Client: The target is a bacterial glutaredoxin domain-containing protein, with this sequence: MELLKTVSEVYAAKGKKVVHFNLKKEKPSAADLKKVILGPTGNLRAPTLRVGKKLIVGFNEEIYEDLLG

The starting design is an 83-residue minibinder: MKEKYKLEIEKSPKGRVYRIRFSSKYSKLDLVLLLKNGTAILAYESSRFEKLSKEDKEYIEELIEYLKEYYESLGFKFKIIYN

Where does it sit, and how are its variants judged?

Consultant: Its strands and loops cover a site combining the target's nonpolar Pro47, Leu49, Phe59, Tyr64 and Leu68 with its charged Arg50, Glu61 and Glu65. Every structure and binding outcome here is computed rather than measured.

Client: What happens with Glu45Gly, in a binder loop?

Consultant: Predicted binding is weaker. Glu45 hydrogen-bonds to the backbone of target Arg50, and glycine has no side chain to do so. The variant cannot be placed reliably, so that explanation is tentative. The starting design remains the current lead.

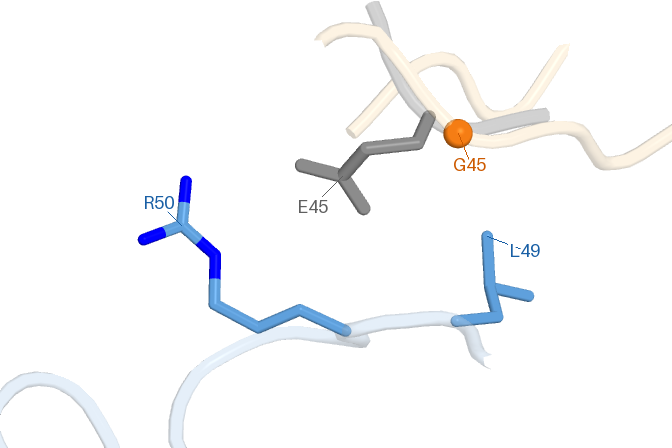
Glu45Gly is shown near target Leu49 and Arg50, with the old side chain gray, the new residue orange and the target's residues blue. Dashes in these pictures mark polar contacts in a single prediction; only those that persist from model to model count as bonds in the text.

Client: And Val17Leu, on the second strand?

Consultant: Predicted binding is far stronger, making this the current lead. Like valine, leucine rests against target Phe59, Glu61 and Tyr64, but its longer reach probably fills the space better. Binder Arg16 gains salt bridges to target Glu61 and Glu65, and binder Lys36 a hydrogen bond to target Leu68's backbone, although binder Lys14 and Arg19 lose some contact.

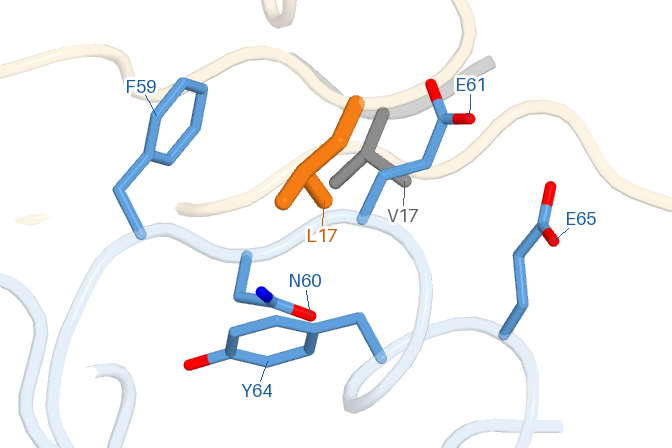
Val17Leu is shown with target Phe59, Glu61, Tyr64 and Glu65.

Client: What about Lys11Trp, on the first strand?

Consultant: It weakens predicted binding. Either side chain only grazes target Phe59, so the ring adds little. Elsewhere, binder Ala43 and Ile81 lose touch with target Leu68, and binder Arg16's backbone hydrogen bond to target Glu61 disappears.

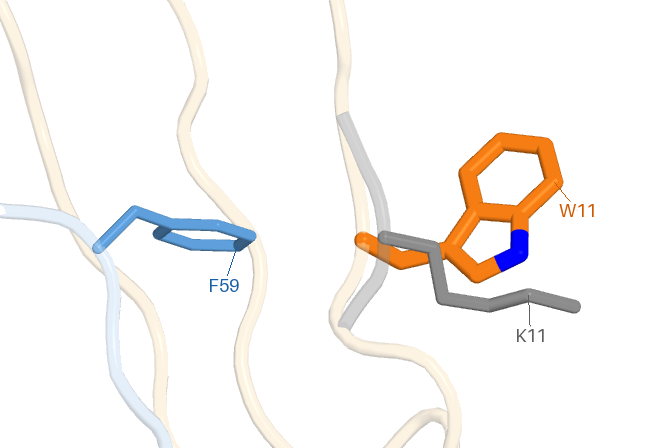
Lys11Trp appears beside target Phe59.

Client: How does Glu45Met fare?

Consultant: Modelled binding is weaker. In the current lead, Glu45 both hydrogen-bonds to target Arg50's backbone and forms a salt bridge with its side chain. Methionine trades these for nonpolar contact with target Leu49, apparently a poor exchange.

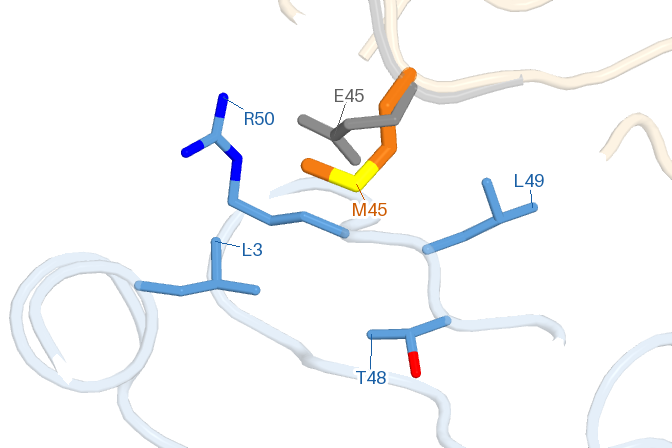
Glu45Met is drawn with target Leu49 and Arg50.

Client: And Glu45Trp?

Consultant: This variant is predicted to bind far more weakly. Tryptophan reaches target Leu3, Thr48 and Leu49 but gives up both polar links to target Arg50. Its bulk may add to the cost.

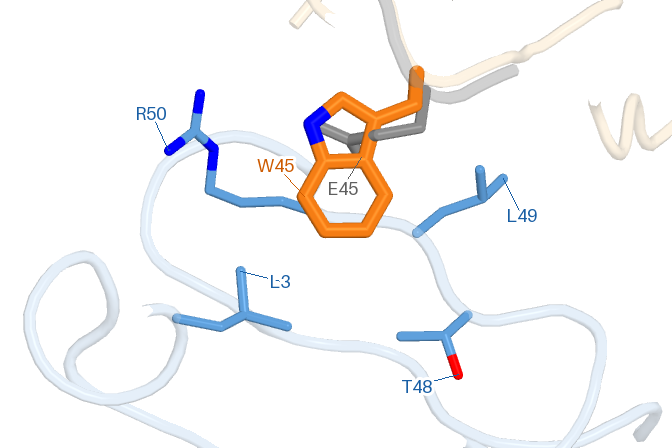
Glu45Trp appears with target Leu3, Thr48, Leu49 and Arg50.

Client: What does Asn83Tyr do at the binder's C-terminus?

Consultant: It makes predicted binding much weaker. Asparagine hydrogen-bonds to target Arg50's backbone, whereas tyrosine leans on target Arg50 and Val51. Binder Leu34, Ala43 and Ile81 also lose contact with target Leu68, suggesting that the ring disturbs how the sheet sits.

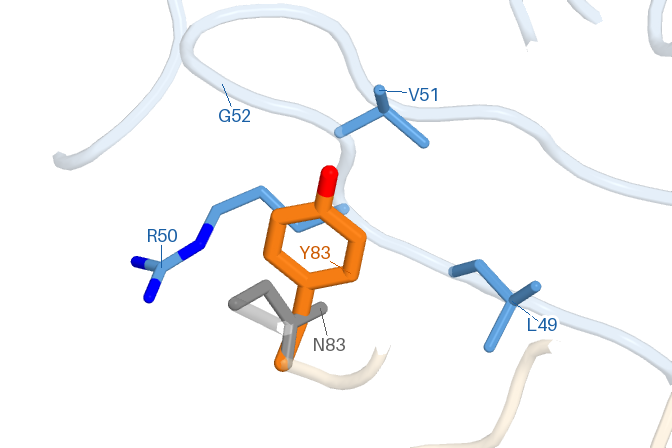
Asn83Tyr is shown with target Arg50 and Val51.

Client: How about Lys36Arg, on the third strand?

Consultant: Expected binding is weaker. Lysine hydrogen-bonds to the backbones of target Glu65 and Leu68. Arginine keeps only the Glu65 bond, while lying against target Glu65 and Gly69. The charge is unchanged, so lysine's compact tip may suit this helix end better.

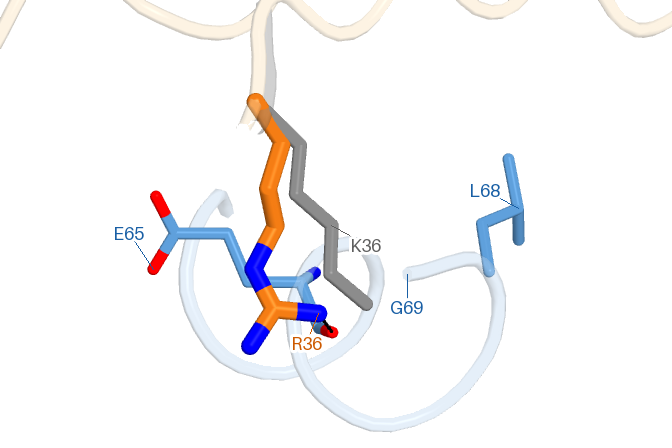
Lys36Arg is drawn with target Glu65, Leu68 and Gly69.

Client: And Gly15Gln, in the loop between the first two strands?

Consultant: The prediction is far weaker binding. Gly15 only brushes target Glu61, and the variant has no dependable placement. The turn may need a backbone shape that glycine adopts more easily.

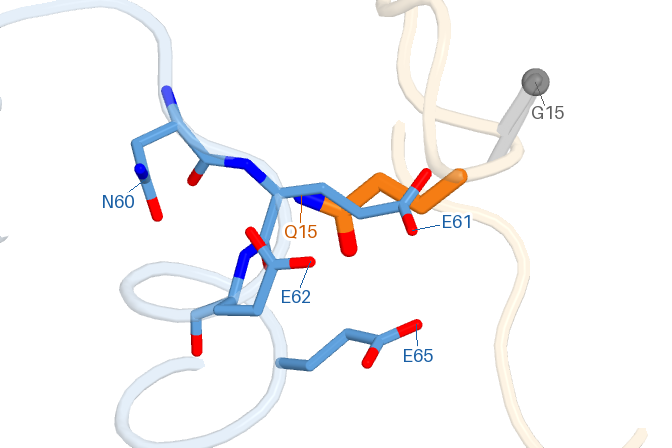
Gly15Gln is laid onto the earlier design's pose, near target Asn60, Glu61, Glu62 and Glu65.

Client: What comes of Glu45Leu?

Consultant: Weaker predicted binding. Leucine touches target Leu3, Leu49 and Arg50, but its hydrocarbon side chain can supply neither glutamate's hydrogen bond nor its salt bridge. Again, nonpolar contact seems not to compensate.

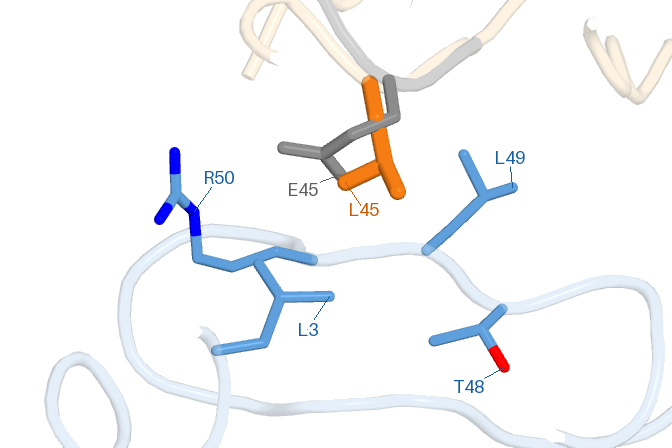
Glu45Leu appears with target Leu3, Leu49 and Arg50.

Client: And Tyr18Phe, on the second strand?

Consultant: Predicted binding is about the same, so the replacement is not kept. Both rings scarcely meet target Phe59, which suggests that the hydroxyl matters little to the interface.

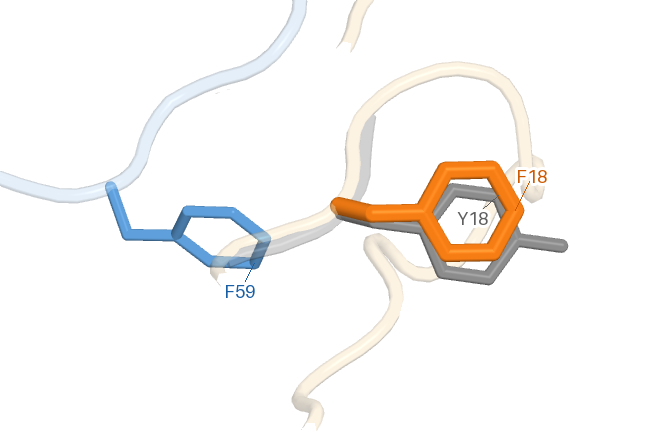
Tyr18Phe is shown beside target Phe59.

Client: What about Leu34Phe, on the third strand?

Consultant: Computed binding is much weaker. Leu34 nestles against Glu65 and Leu68 at the end of the target's helix. A rigid ring may not fit there, though the variant's position is too uncertain to tell.

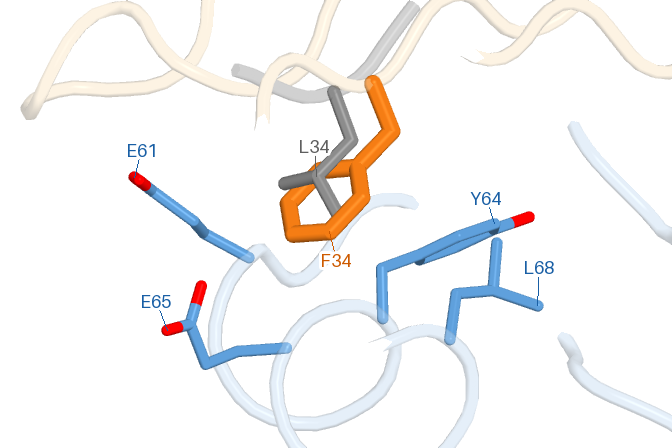
Leu34Phe is drawn with target Tyr64, Glu65 and Leu68.

Client: How does the loop replacement Lys14Arg compare?

Consultant: It leaves predicted binding essentially unchanged, and lysine stays. Lysine rests against target Glu61, while arginine forms salt bridges with target Glu61 and Glu65. Binder Arg16 already pairs with both, so more positive charge may add little.

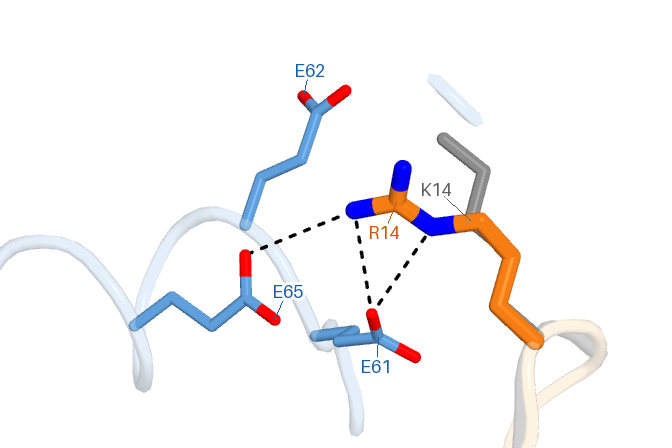
Lys14Arg appears with target Glu61, Glu62 and Glu65.

Client: And Arg19Trp, on the second strand?

Consultant: Predicted binding is stronger, so Trp19 joins Leu17 in the current lead. Tryptophan keeps arginine's contacts with target Pro47 and Phe59 and adds target Ala46. A broad aromatic ring plausibly suits this nonpolar patch better than a charged group does.

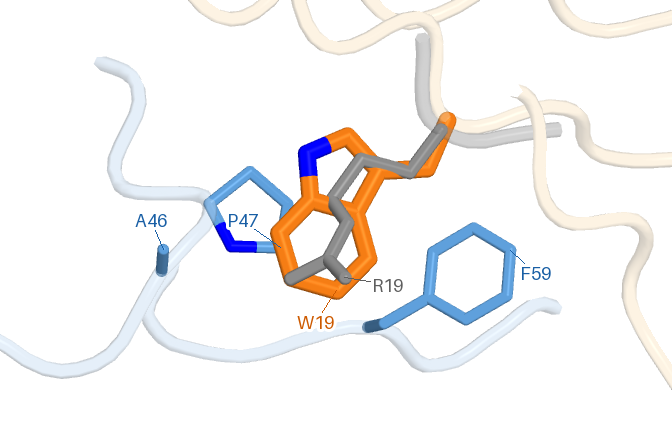
Arg19Trp is shown with target Ala46, Pro47 and Phe59.

Client: What happens with Tyr44Ile, in the loop after the fourth strand?

Consultant: Binding is predicted to be far weaker. Neither residue does more than skim target Leu49, but neighbouring binder Glu45 loses its hydrogen bond to target Arg50's backbone. Isoleucine, which branches close to the main chain, may reshape the loop.

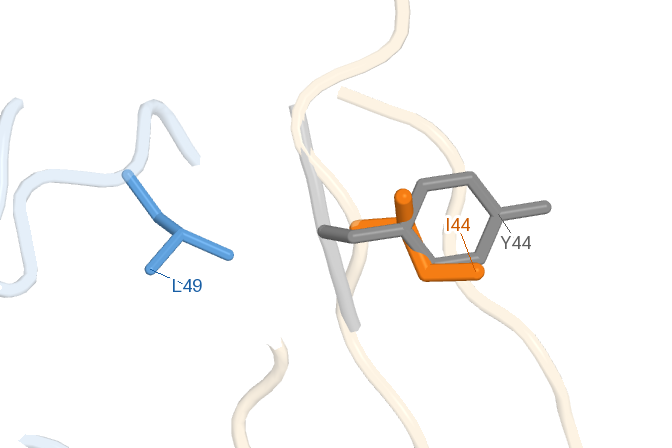
Tyr44Ile is drawn beside target Leu49.

Client: And Leu34Pro?

Consultant: Much weaker binding is expected. No trustworthy arrangement emerges to compare with leucine's contacts at target Glu65 and Leu68. Proline is shorter and lacks a backbone amide hydrogen, so it probably spoils both the fit and the strand.

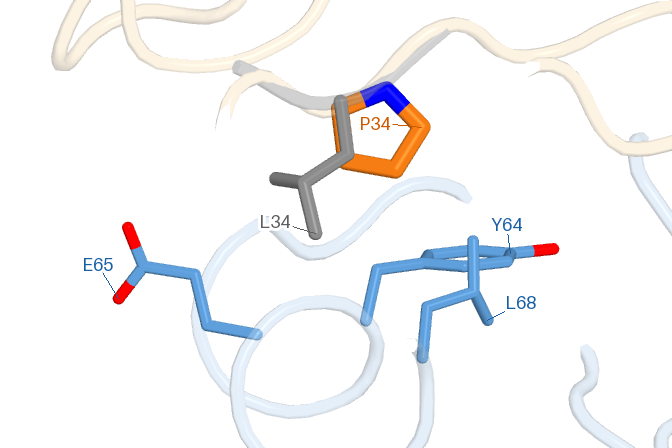
Leu34Pro is laid onto the earlier design's pose, near target Tyr64, Glu65 and Leu68.

Client: What about Arg48Phe, in the binder's first helix?

Consultant: It strengthens predicted binding and is carried into the current lead. Arginine has no lasting target contact, whereas phenylalanine settles against target Leu3, likely extending the nonpolar interface. Binder Glu45 also gains contact with that leucine, and binder Ala43 with target Leu49. Binder Asn83 trades a hydrogen bond from its own backbone to target Arg50 for packing there.

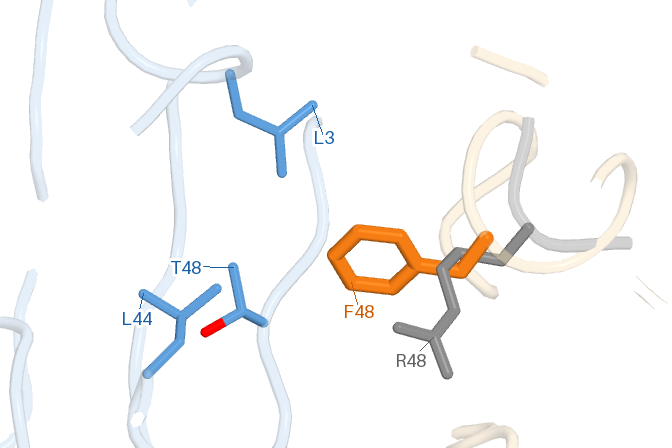
Arg48Phe appears with target Leu3, Leu44 and Thr48.

Client: How does Glu45Thr fare?

Consultant: Modelled binding is weaker. Threonine keeps the hydrogen bond to target Arg50's backbone but loses the salt bridge and the contacts with target Leu3 and Leu49. Binder Ser46 gains a hydrogen bond to that arginine, while binder Asn83 loses one. Glutamate's charge and reach both seem to matter.

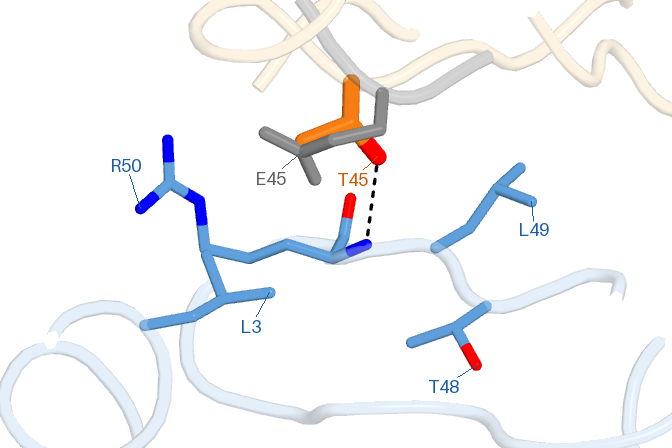
Glu45Thr is shown with target Leu3, Leu49 and Arg50.

Client: Which design ranks highest overall?

Consultant: The one combining Val17Leu, Arg19Trp and Arg48Phe, with far stronger predicted binding than the start and a confidently modelled interface. Its sequence is: MKEKYKLEIEKSPKGRLYWIRFSSKYSKLDLVLLLKNGTAILAYESSFFEKLSKEDKEYIEELIEYLKEYYESLGFKFKIIYN

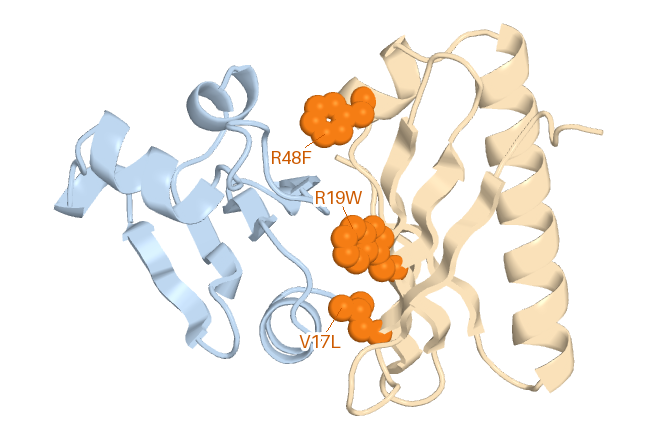
The whole final complex shows the target in pale blue and the binder in pale orange, with side chains that differ from the start as orange spheres.

Client: So what does this target want from a binder?

Consultant: The predictions favor well-fitted nonpolar side chains: binder Leu17 against target Phe59 and Tyr64, Trp19 over target Ala46, Pro47 and Phe59, Leu34 against target Leu68, and Phe48 on target Leu3.

Around these, they favor specific polar partners. Binder Glu45 and Asn83 hydrogen-bond to target Arg50's backbone, with Glu45 also pairing with its charge. Binder Lys36 meets the backbone of target Glu65 and Leu68, and binder Arg16 pairs with target Glu61 and Glu65.

They disfavor trading the binder's polar links at 45 and 83 for bulk, putting phenylalanine or proline at 34, or using arginine at 36. Binder Lys11, Gly15 and Tyr44 also deserve care: they hardly contact the target, yet the replacement tried at each weakens predicted binding.